# Substitutions in a minibinder against siroheme decarboxylase NirG

The binder covered an exposed β-strand near the C terminus of the target, the adjoining sheet face and a patch near the N terminus. The target was the NirG subunit of siroheme decarboxylase from Stutzerimonas stutzeri, and the binder was a 71-residue minibinder. All structures and binding outcomes were predictions, untested by experiment.

Target sequence: MDELDRQLINRLQHGLPLVRHPWEALAEELGSTAEVLRLRVQALLDDGTLTRFGPMFDIDRLGGAFTLAALSVPEARFDAVAAQLEAMPEVAHNYRREHQWNMWFVLGCETPQGITETIARIEAQTGLTVLNLPKEETFHVGLHFPV

Starting binder sequence: RNLDIDVTVFKDEDGNLIIMLIVFDLDTGEQTIPIYELHYEDDQDFVMFQYEEIVFILTKDGELIVHVNNQ

Predicted structure:
């Protein structure tokens, strides 16, 4: 097990970055390439070094590494607010819902303080209140099956 | 296919379950975040949702059952 494997294993205990291109972000972080990291993760899963299954309430998701949040955005501002959120590296996913809270998005941060700070920044930049949905449960599932 | 899936359950203020999957395809390097809005029916102790050929059943007891449909 080389230094890259050690770094990768340690980093993945906190999940992949919640961004649009997570392998490229991780590769930049670790000084590697997306292709190398993908193959390395597969090898670690194949040999059993990486394995997770079942509820993981307290250890793997402690501290709010990510959350689901929402805004109630006036329709005239929807596209502009969406663009503001999508420009932020902490925002991994942004979508419209037919609901009073009509813009839902995923925030990913390394710490719970980062989530709180990002929410405050979104509220300051948009002038809108962020609803932060509390997590109930988290499960990790690794699947390998033929196509 | 080699998939790494985080299933996270949230509850909104109306009592709906919001289920967020972070699906990572280890073969292609792609990541998808499908989100489901579900509610326990009065006489059911579970909810069911599906991502492609993978069926998930989440029970009120906090268990997740995962089944891959054969084709």
């Amino acid at each position: 097990m080389d230094e890259l494997d050690r770094q990768l294993i340690n980093r993945l205990q906190h999940g992949l970055p919640l961004v649009r291109h997570p392998w490229e972000a991780l590769a930049e972080e670790l000084g590697s390439t997306a292709e190398v990291l993908r193959l390395r993760v597969q090898a670690l899963l194949d040999d059993g070094t990486l394995t997770r299954f079942g509820p993981m309430f307290d250890i793997d998701r402690l501290g709010g590494a990510f959350t689901l949040a929402a805004l109630s955005v006036p329709e005239a501002r929807f596209d502009a607010v969406a663009a503001q959120l999508e420009a932020m590296p902490e925002v991994a996913h942004n979508y419209r819902r037919e609901h009073q809270w009509n813009m839902w998005f995923v925030l990913g941060c390394e710490t719970p303080q980062g989530i709180t700070e990002t929410i405050a920044r979104i509220e300051a930049q948009t002038g809108l209140t962020v609803l932060n949905l509390p997590k109930e449960e988290t499960f990790h599932v690794g699947l390998h099956f033929p196509v | 296919r080699n998939l790494d899936i985080d299933v996270t359950v949230f509850k909104d203020e109306d009592g709906n379950l919001i289920i967020m999957l972070i699906v990572f395809d280890l073969d292609t390097g792609e990541q998808t975040i499908p989100i489901y809005e579900l509610h326990y029916e009065d006489d059911q102790d579970f909810v069911m949702f599906q991502y492609e050929e993978i069926v998930f059943i989440l029970t009120k007891d906090g268990e997740l059952i995962v089944h891959v449909n054969n084709q």

The binder's first strand paired with the target's backbone from E136 to F145. Its second strand supplied hydrophobic contacts, and its last two strands covered target F139, V141, L143 and F145. Each trial modified the baseline, meaning the best design up to that point. Residues below belong to the binder unless assigned to the target.

## 1. F24Y+Y40F

The predicted binding outcome for F24Y+Y40F, relative to the starting design, was a wash. F24 had rested against target L16, P22 and W23, while loop residue Y40 had no consistent contact. The variant could not be placed reliably, so the structural effect of adding one hydroxyl and removing another was unclear. The baseline was kept.

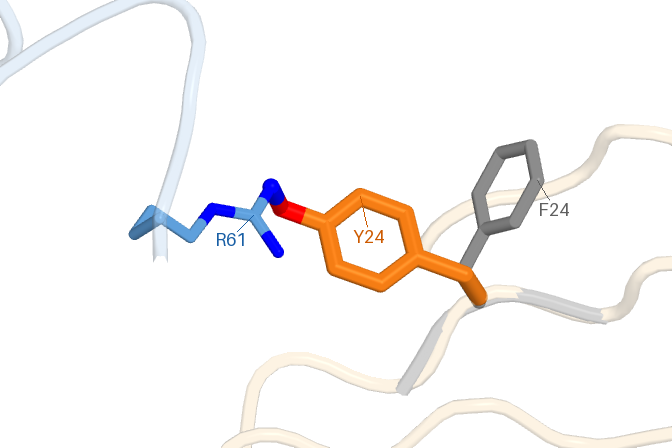
F24Y near target R61, with the old binder laid onto the new pose, the old side chain gray, the new one orange and the target blue. Only one of the repeated predictions is pictured each time, with dashes for its possible hydrogen bonds; a bond that most other predictions lack is treated as absent in the text.

## 2. V9I+D42E

V9I+D42E appeared to improve predicted binding slightly. In the first strand, I9 kept valine's backbone hydrogen bonds with target E136 and E137 and packed against both, where valine had packed only against the former. Loop position 42 made no lasting contact in either form. The larger side chain at position 9 plausibly helped, but it was not tested alone, and a salt bridge also formed between D12 and target R97. Both substitutions were carried forward.

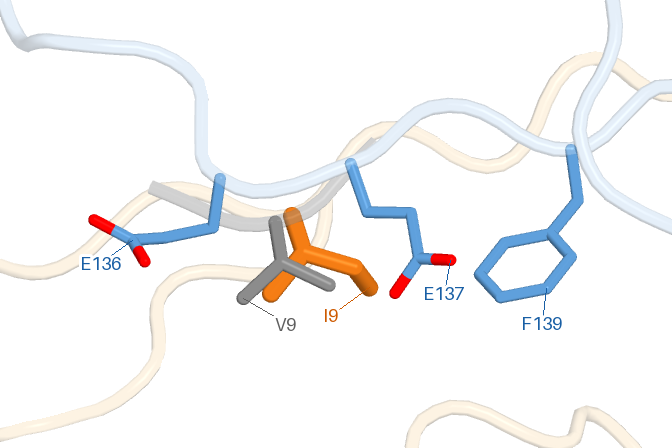
V9I beside target E136, E137 and F139.

## 3. D6Q+K11R

The D6Q+K11R variant's modelled engagement with the target remained steady. Position 6 exchanged a hydrogen bond to target H140 for packing against target T138. Farther along the first strand, R11 kept lysine's contact with target E136 and added a salt bridge to it. The changes may have been small or offsetting, and neither was adopted here.

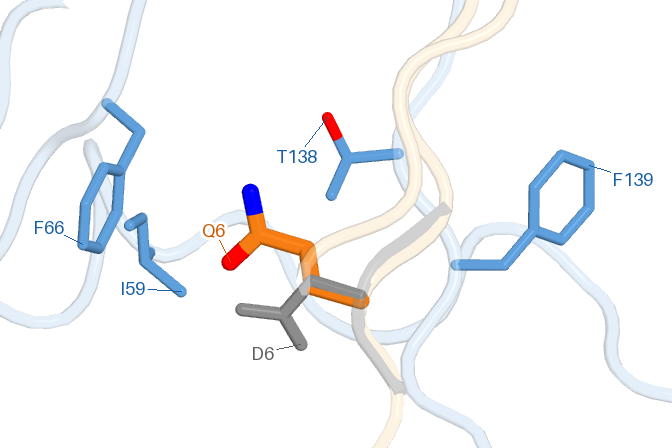
D6Q near target I59, F66, T138 and F139, with the old binder superposed on the new pose.

## 4. I5H+I9R+L58A

Grafting I5H+I9R+L58A onto the baseline loosened its predicted grip. I5 and I9 had paired with the target strand, and L58 had lain against target F139. No dependable pose emerged. Removing two strand-favoring isoleucines and shortening a hydrophobic side chain may have undermined the pairing. The variant was discarded.

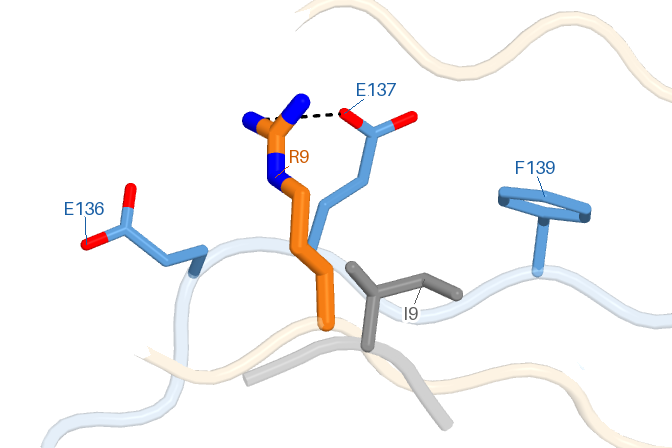
I9R beside target E136, E137 and F139.

## 5. D6M+V7I+V68D

Against the baseline, the computed outcome for D6M+V7I+V68D was neither gain nor loss. M6 replaced a hydrogen bond with packing against target F66, T138 and H140. I7 kept its backbone bond to target F139 but lost the side-chain contact, and D68 touched target F145 but no longer target L143. The binder also shifted. New packing may have balanced the losses, and the baseline stood.

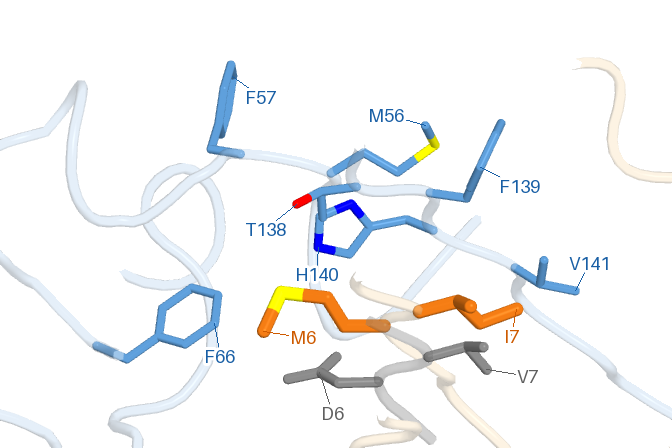
D6M+V7I near target F66, T138, F139 and H140.

## 6. L3I+L64I

L3I+L64I appeared to have no effect on predicted binding. I3 preserved the backbone bond to target L143 and the contact with target F145, while I64 still met target F139. Although the pose moved, these hydrophobic sites seemed to accept either isomer. The leucines were retained.

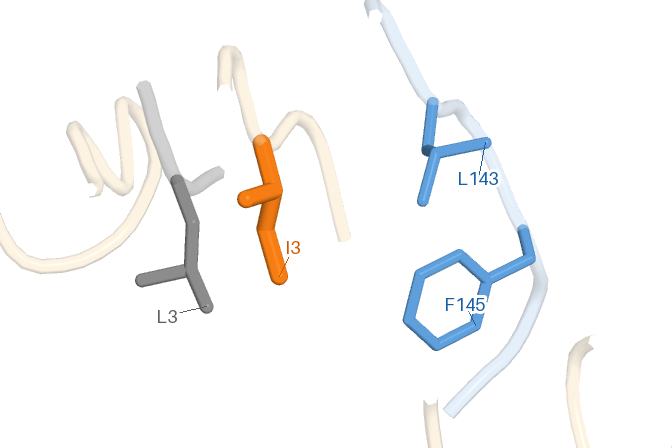
L3I beside target L143 and F145.

## 7. D6E+F10Q+F24Y

The D6E+F10Q+F24Y variant's engagement was predicted to fade. D6 had hydrogen-bonded to target H140, F10 had sat among target L68, L133 and K135, and F24 lacked a stable contact in this baseline. The variant's placement was uncertain. Putting polar glutamine in a largely nonpolar site was a plausible cause, though not an isolated one. The set was dropped.

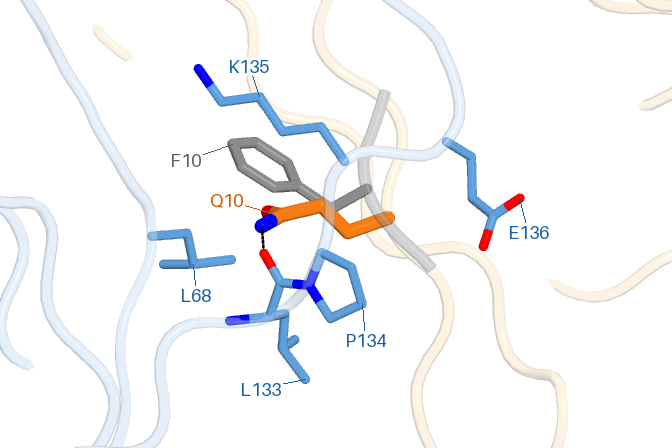
F10Q among target L68, L133, P134 and K135.

## 8. T8E+I9V+F24Y

Adding T8E+I9V+F24Y to the baseline left its modelled grip unchanged. E8 added a salt bridge to target K135, which threonine had only packed against. V9 kept the backbone pairing but lost packing with target E136, and Y24 merely grazed target L62. The new charge pair brought no net advantage in this combination, and nothing was carried forward.

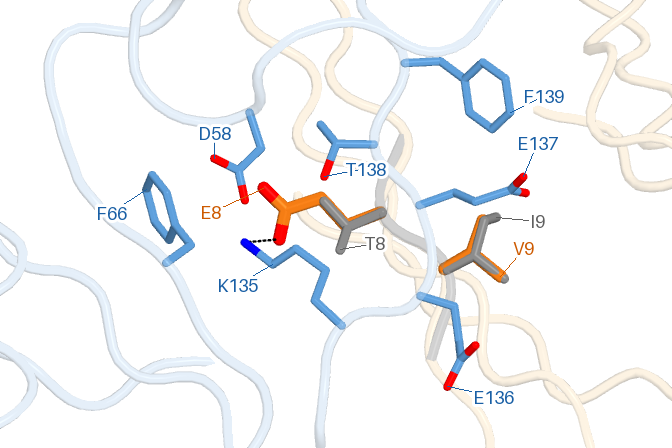
T8E+I9V near target F66, K135, E136 and E137, with the old binder superposed on the new pose.

## 9. L3V+I54M+E63I

The predicted outcome for L3V+I54M+E63I, compared with the baseline, was a loss. L3 had contacted target F145, I54 had covered target L143 and F145, and E63 had only brushed target F139. Altering two side chains around target F145 may have spoiled their fit, but no trustworthy pose was available to check this. The baseline was kept.

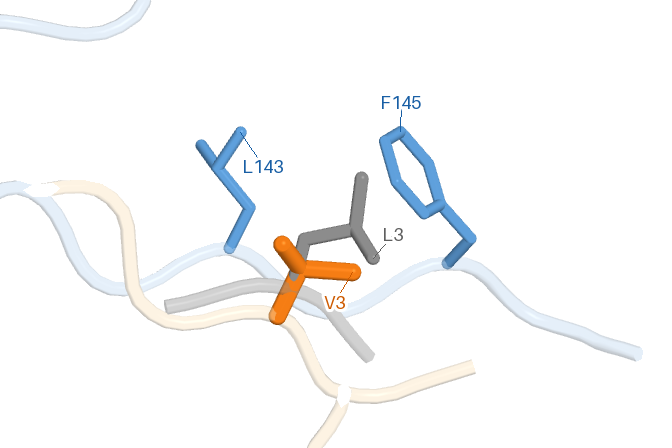
L3V near target L143 and F145, with the old binder superposed on the new pose.

## 10. K11R+E13P+Q31I

K11R+E13P+Q31I appeared to improve predicted binding greatly. In the third strand, Q31 had lacked a persistent contact, whereas I31 packed against target L16 and P22 and formed a backbone hydrogen bond with target R20. In the loop after the first strand, P13 traded glutamate's hydrogen bond to target W101 for contact with target L131. R11 again formed a salt bridge with target E136, and the pose shifted.

Because that bridge had accompanied no gain in trial 3, matching nonpolar side chains to nonpolar surface at positions 13 and 31 was the likelier explanation, although neither was tested alone. All three substitutions entered the baseline.

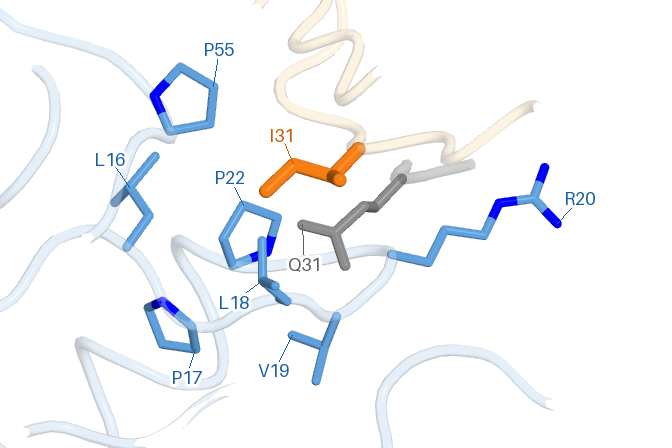
Q31I beside target L16, V19, R20 and P22.

## 11. T8Q+G29Y+I31V

The T8Q+G29Y+I31V variant's computed engagement probably weakened. Q8 exchanged a hydrogen bond to target T138 for bonds to target G63 and K135. Y29 reached a broad surface, including target W23, R38, L45 and F57, where glycine had made only glancing contact. However, V31 lost target L16 and the backbone bond to target R20, and second-strand packing diminished. The bulky tyrosine may have gained its contacts at the expense of existing ones. The variant was set aside.

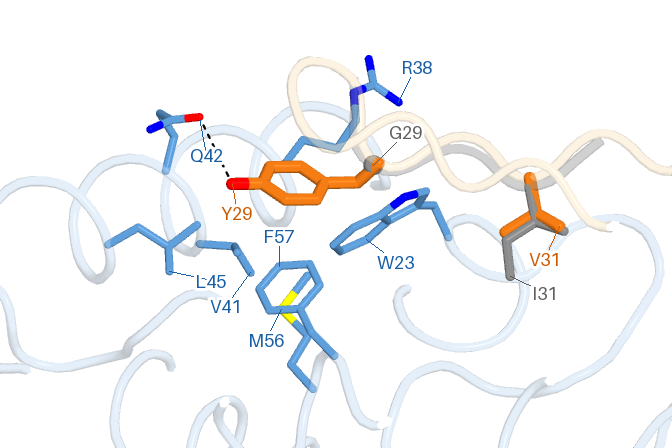
G29Y+I31V with target W23, R38, Q42, L45 and F57, the old binder superposed on the new pose.

## 12. D4T+I5L

Grafting D4T+I5L onto the baseline weakened its predicted hold. T4 gave up aspartate's hydrogen bond to target H140 and lay against target G54 and P55. L5 kept its backbone bond and added packing with target V141 and L143. Elsewhere, I22 lost target L18 and I31 lost target L16, so the local gains may have cost more valuable distant packing. Neither substitution was kept.

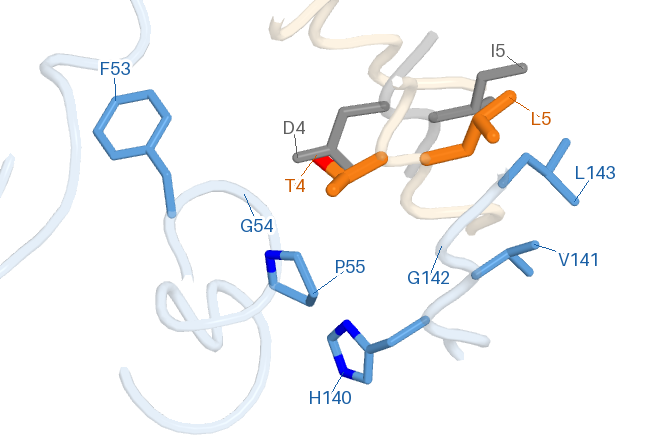
D4T+I5L near target G54, P55, H140, V141 and L143.

## 13. M48I+Y51D+L58Y

Relative to the baseline, the modelled outcome for M48I+Y51D+L58Y was a loss. Fifth-strand positions 48 and 51 had no regular target contact before or after. In the sixth strand, Y58 kept leucine's contact with target F139 and added a hydrogen bond to target E137. Packing by R1, N2 and L3 against the target's C terminus diminished, perhaps outweighing that bond. The baseline stood.

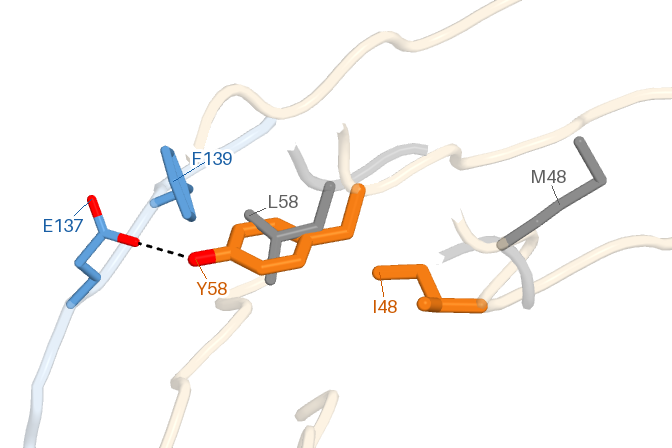
M48I+L58Y, with target E137 and F139.

## 14. L58Y+H67R

L58Y+H67R appeared to leave predicted binding as it was. Y58 again touched target F139 and bonded to target E137, while seventh-strand position 67 stayed out of consistent contact. Tyrosine thus seemed tolerable in this pair, without evident benefit from its hydroxyl. The pair was not adopted.

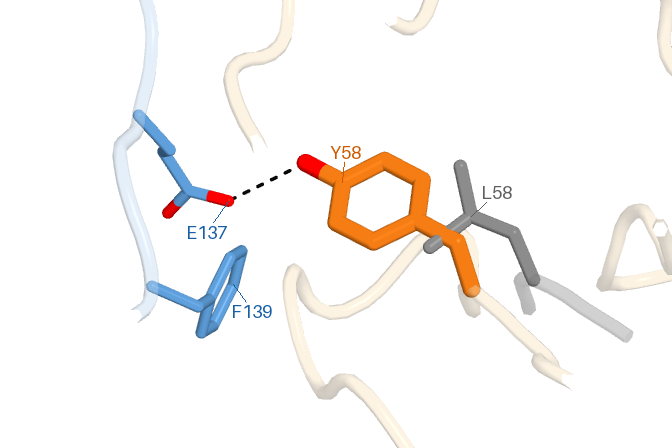
L58Y beside target E137 and F139.

## 15. D6Q+L58Y

The D6Q+L58Y variant's engagement was predicted to decline. Q6 replaced the hydrogen bond to target H140 with packing against target I59, T138 and H140, and Y58 behaved as before. T8 lost target F66 and T138, and F10 lost target P134, suggesting a less well seated first strand. Each substitution had appeared in a neutral trial, so neither could be blamed alone. Both were dropped.

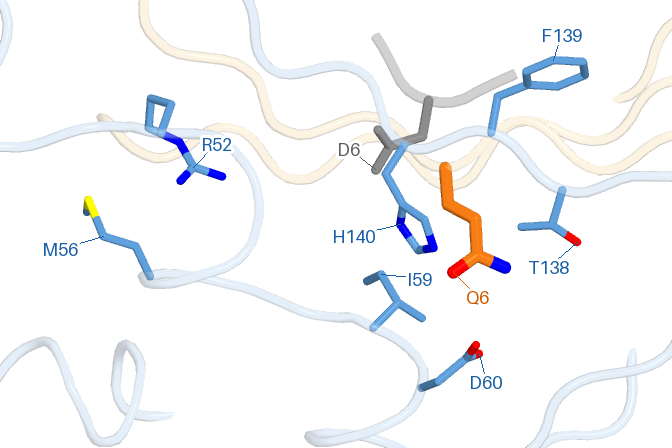
D6Q near target I59, T138 and H140.

## 16. F46H+F49I+Y51D

Introducing F46H+F49I+Y51D into the baseline improved its predicted grip. None of these fifth-strand positions held a steady contact in either design, and T8 lost its hydrogen bond to target T138. The contacts did not explain the gain, although an effect on the binder's own fold was possible. All three were carried forward.

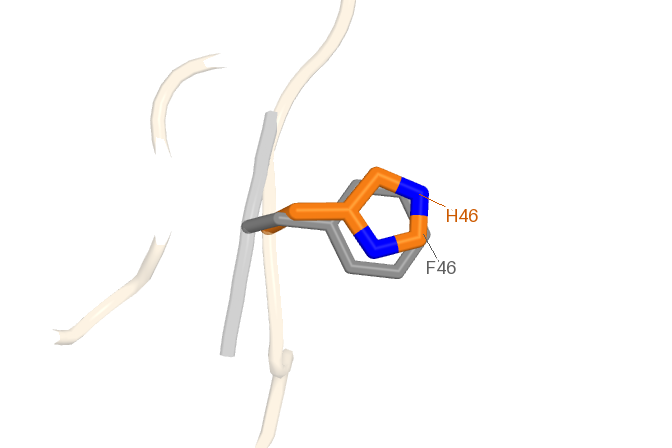
F46H, with no target residue close enough to be drawn.

## 17. D6W+P13V+I33E

The computed outcome for D6W+P13V+I33E, set against the baseline, was a large loss. D6 had contacted target F66, P13 had met target L131, and loop residue I33 had skimmed target L18, A92, H93 and V106. The variant could not be positioned with confidence. Crowding by tryptophan, a looser loop without proline, or a charge near mostly nonpolar surface could each have contributed. It was discarded.

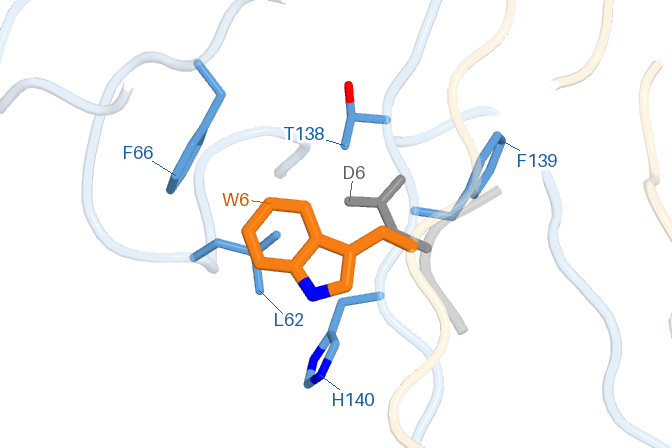
D6W near target L62, F66, T138 and H140, with the old binder superposed on the new pose.

## Final design and target preferences

The best design came from trial 16 and carried V9I+K11R+E13P+Q31I+D42E+F46H+F49I+Y51D. Its predicted binding was far better than that of the starting design, with moderate confidence in the interface.

Final binder sequence: RNLDIDVTIFRDPDGNLIIMLIVFDLDTGEITIPIYELHYEEDQDHVMIQDEEIVFILTKDGELIVHVNNQ

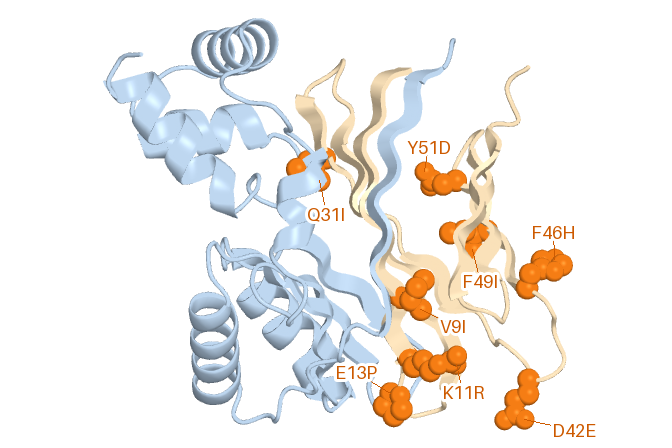
The final complex, with the target pale blue, the binder pale orange and side chains that differ from the start as orange spheres.

The predictions favored a binder that paired with the target's C-terminal strand through the backbone of positions 1, 3, 5, 7 and 9, with aliphatic side chains at the last four. Hydrophobic residues flanked this pairing. I54, L58, L64, V66 and V68 covered target F139, V141, L143 and F145, while F10, I18, M20 and I22 covered target F66, L68, W104 and V106. Salt bridges joined R11 to target E136, and D12 and E37 to target R97. The largest gain combined R11 with proline at 13, against target L131, and isoleucine at 31, against target L16 and P22.

The predictions disfavored combinations that placed polar or charged residues at positions 5, 9, 10 or 33, or that gained local contacts while shedding established packing. Extra hydrogen bonds and salt bridges did not reliably help, and the fifth strand mattered despite lying outside the interface.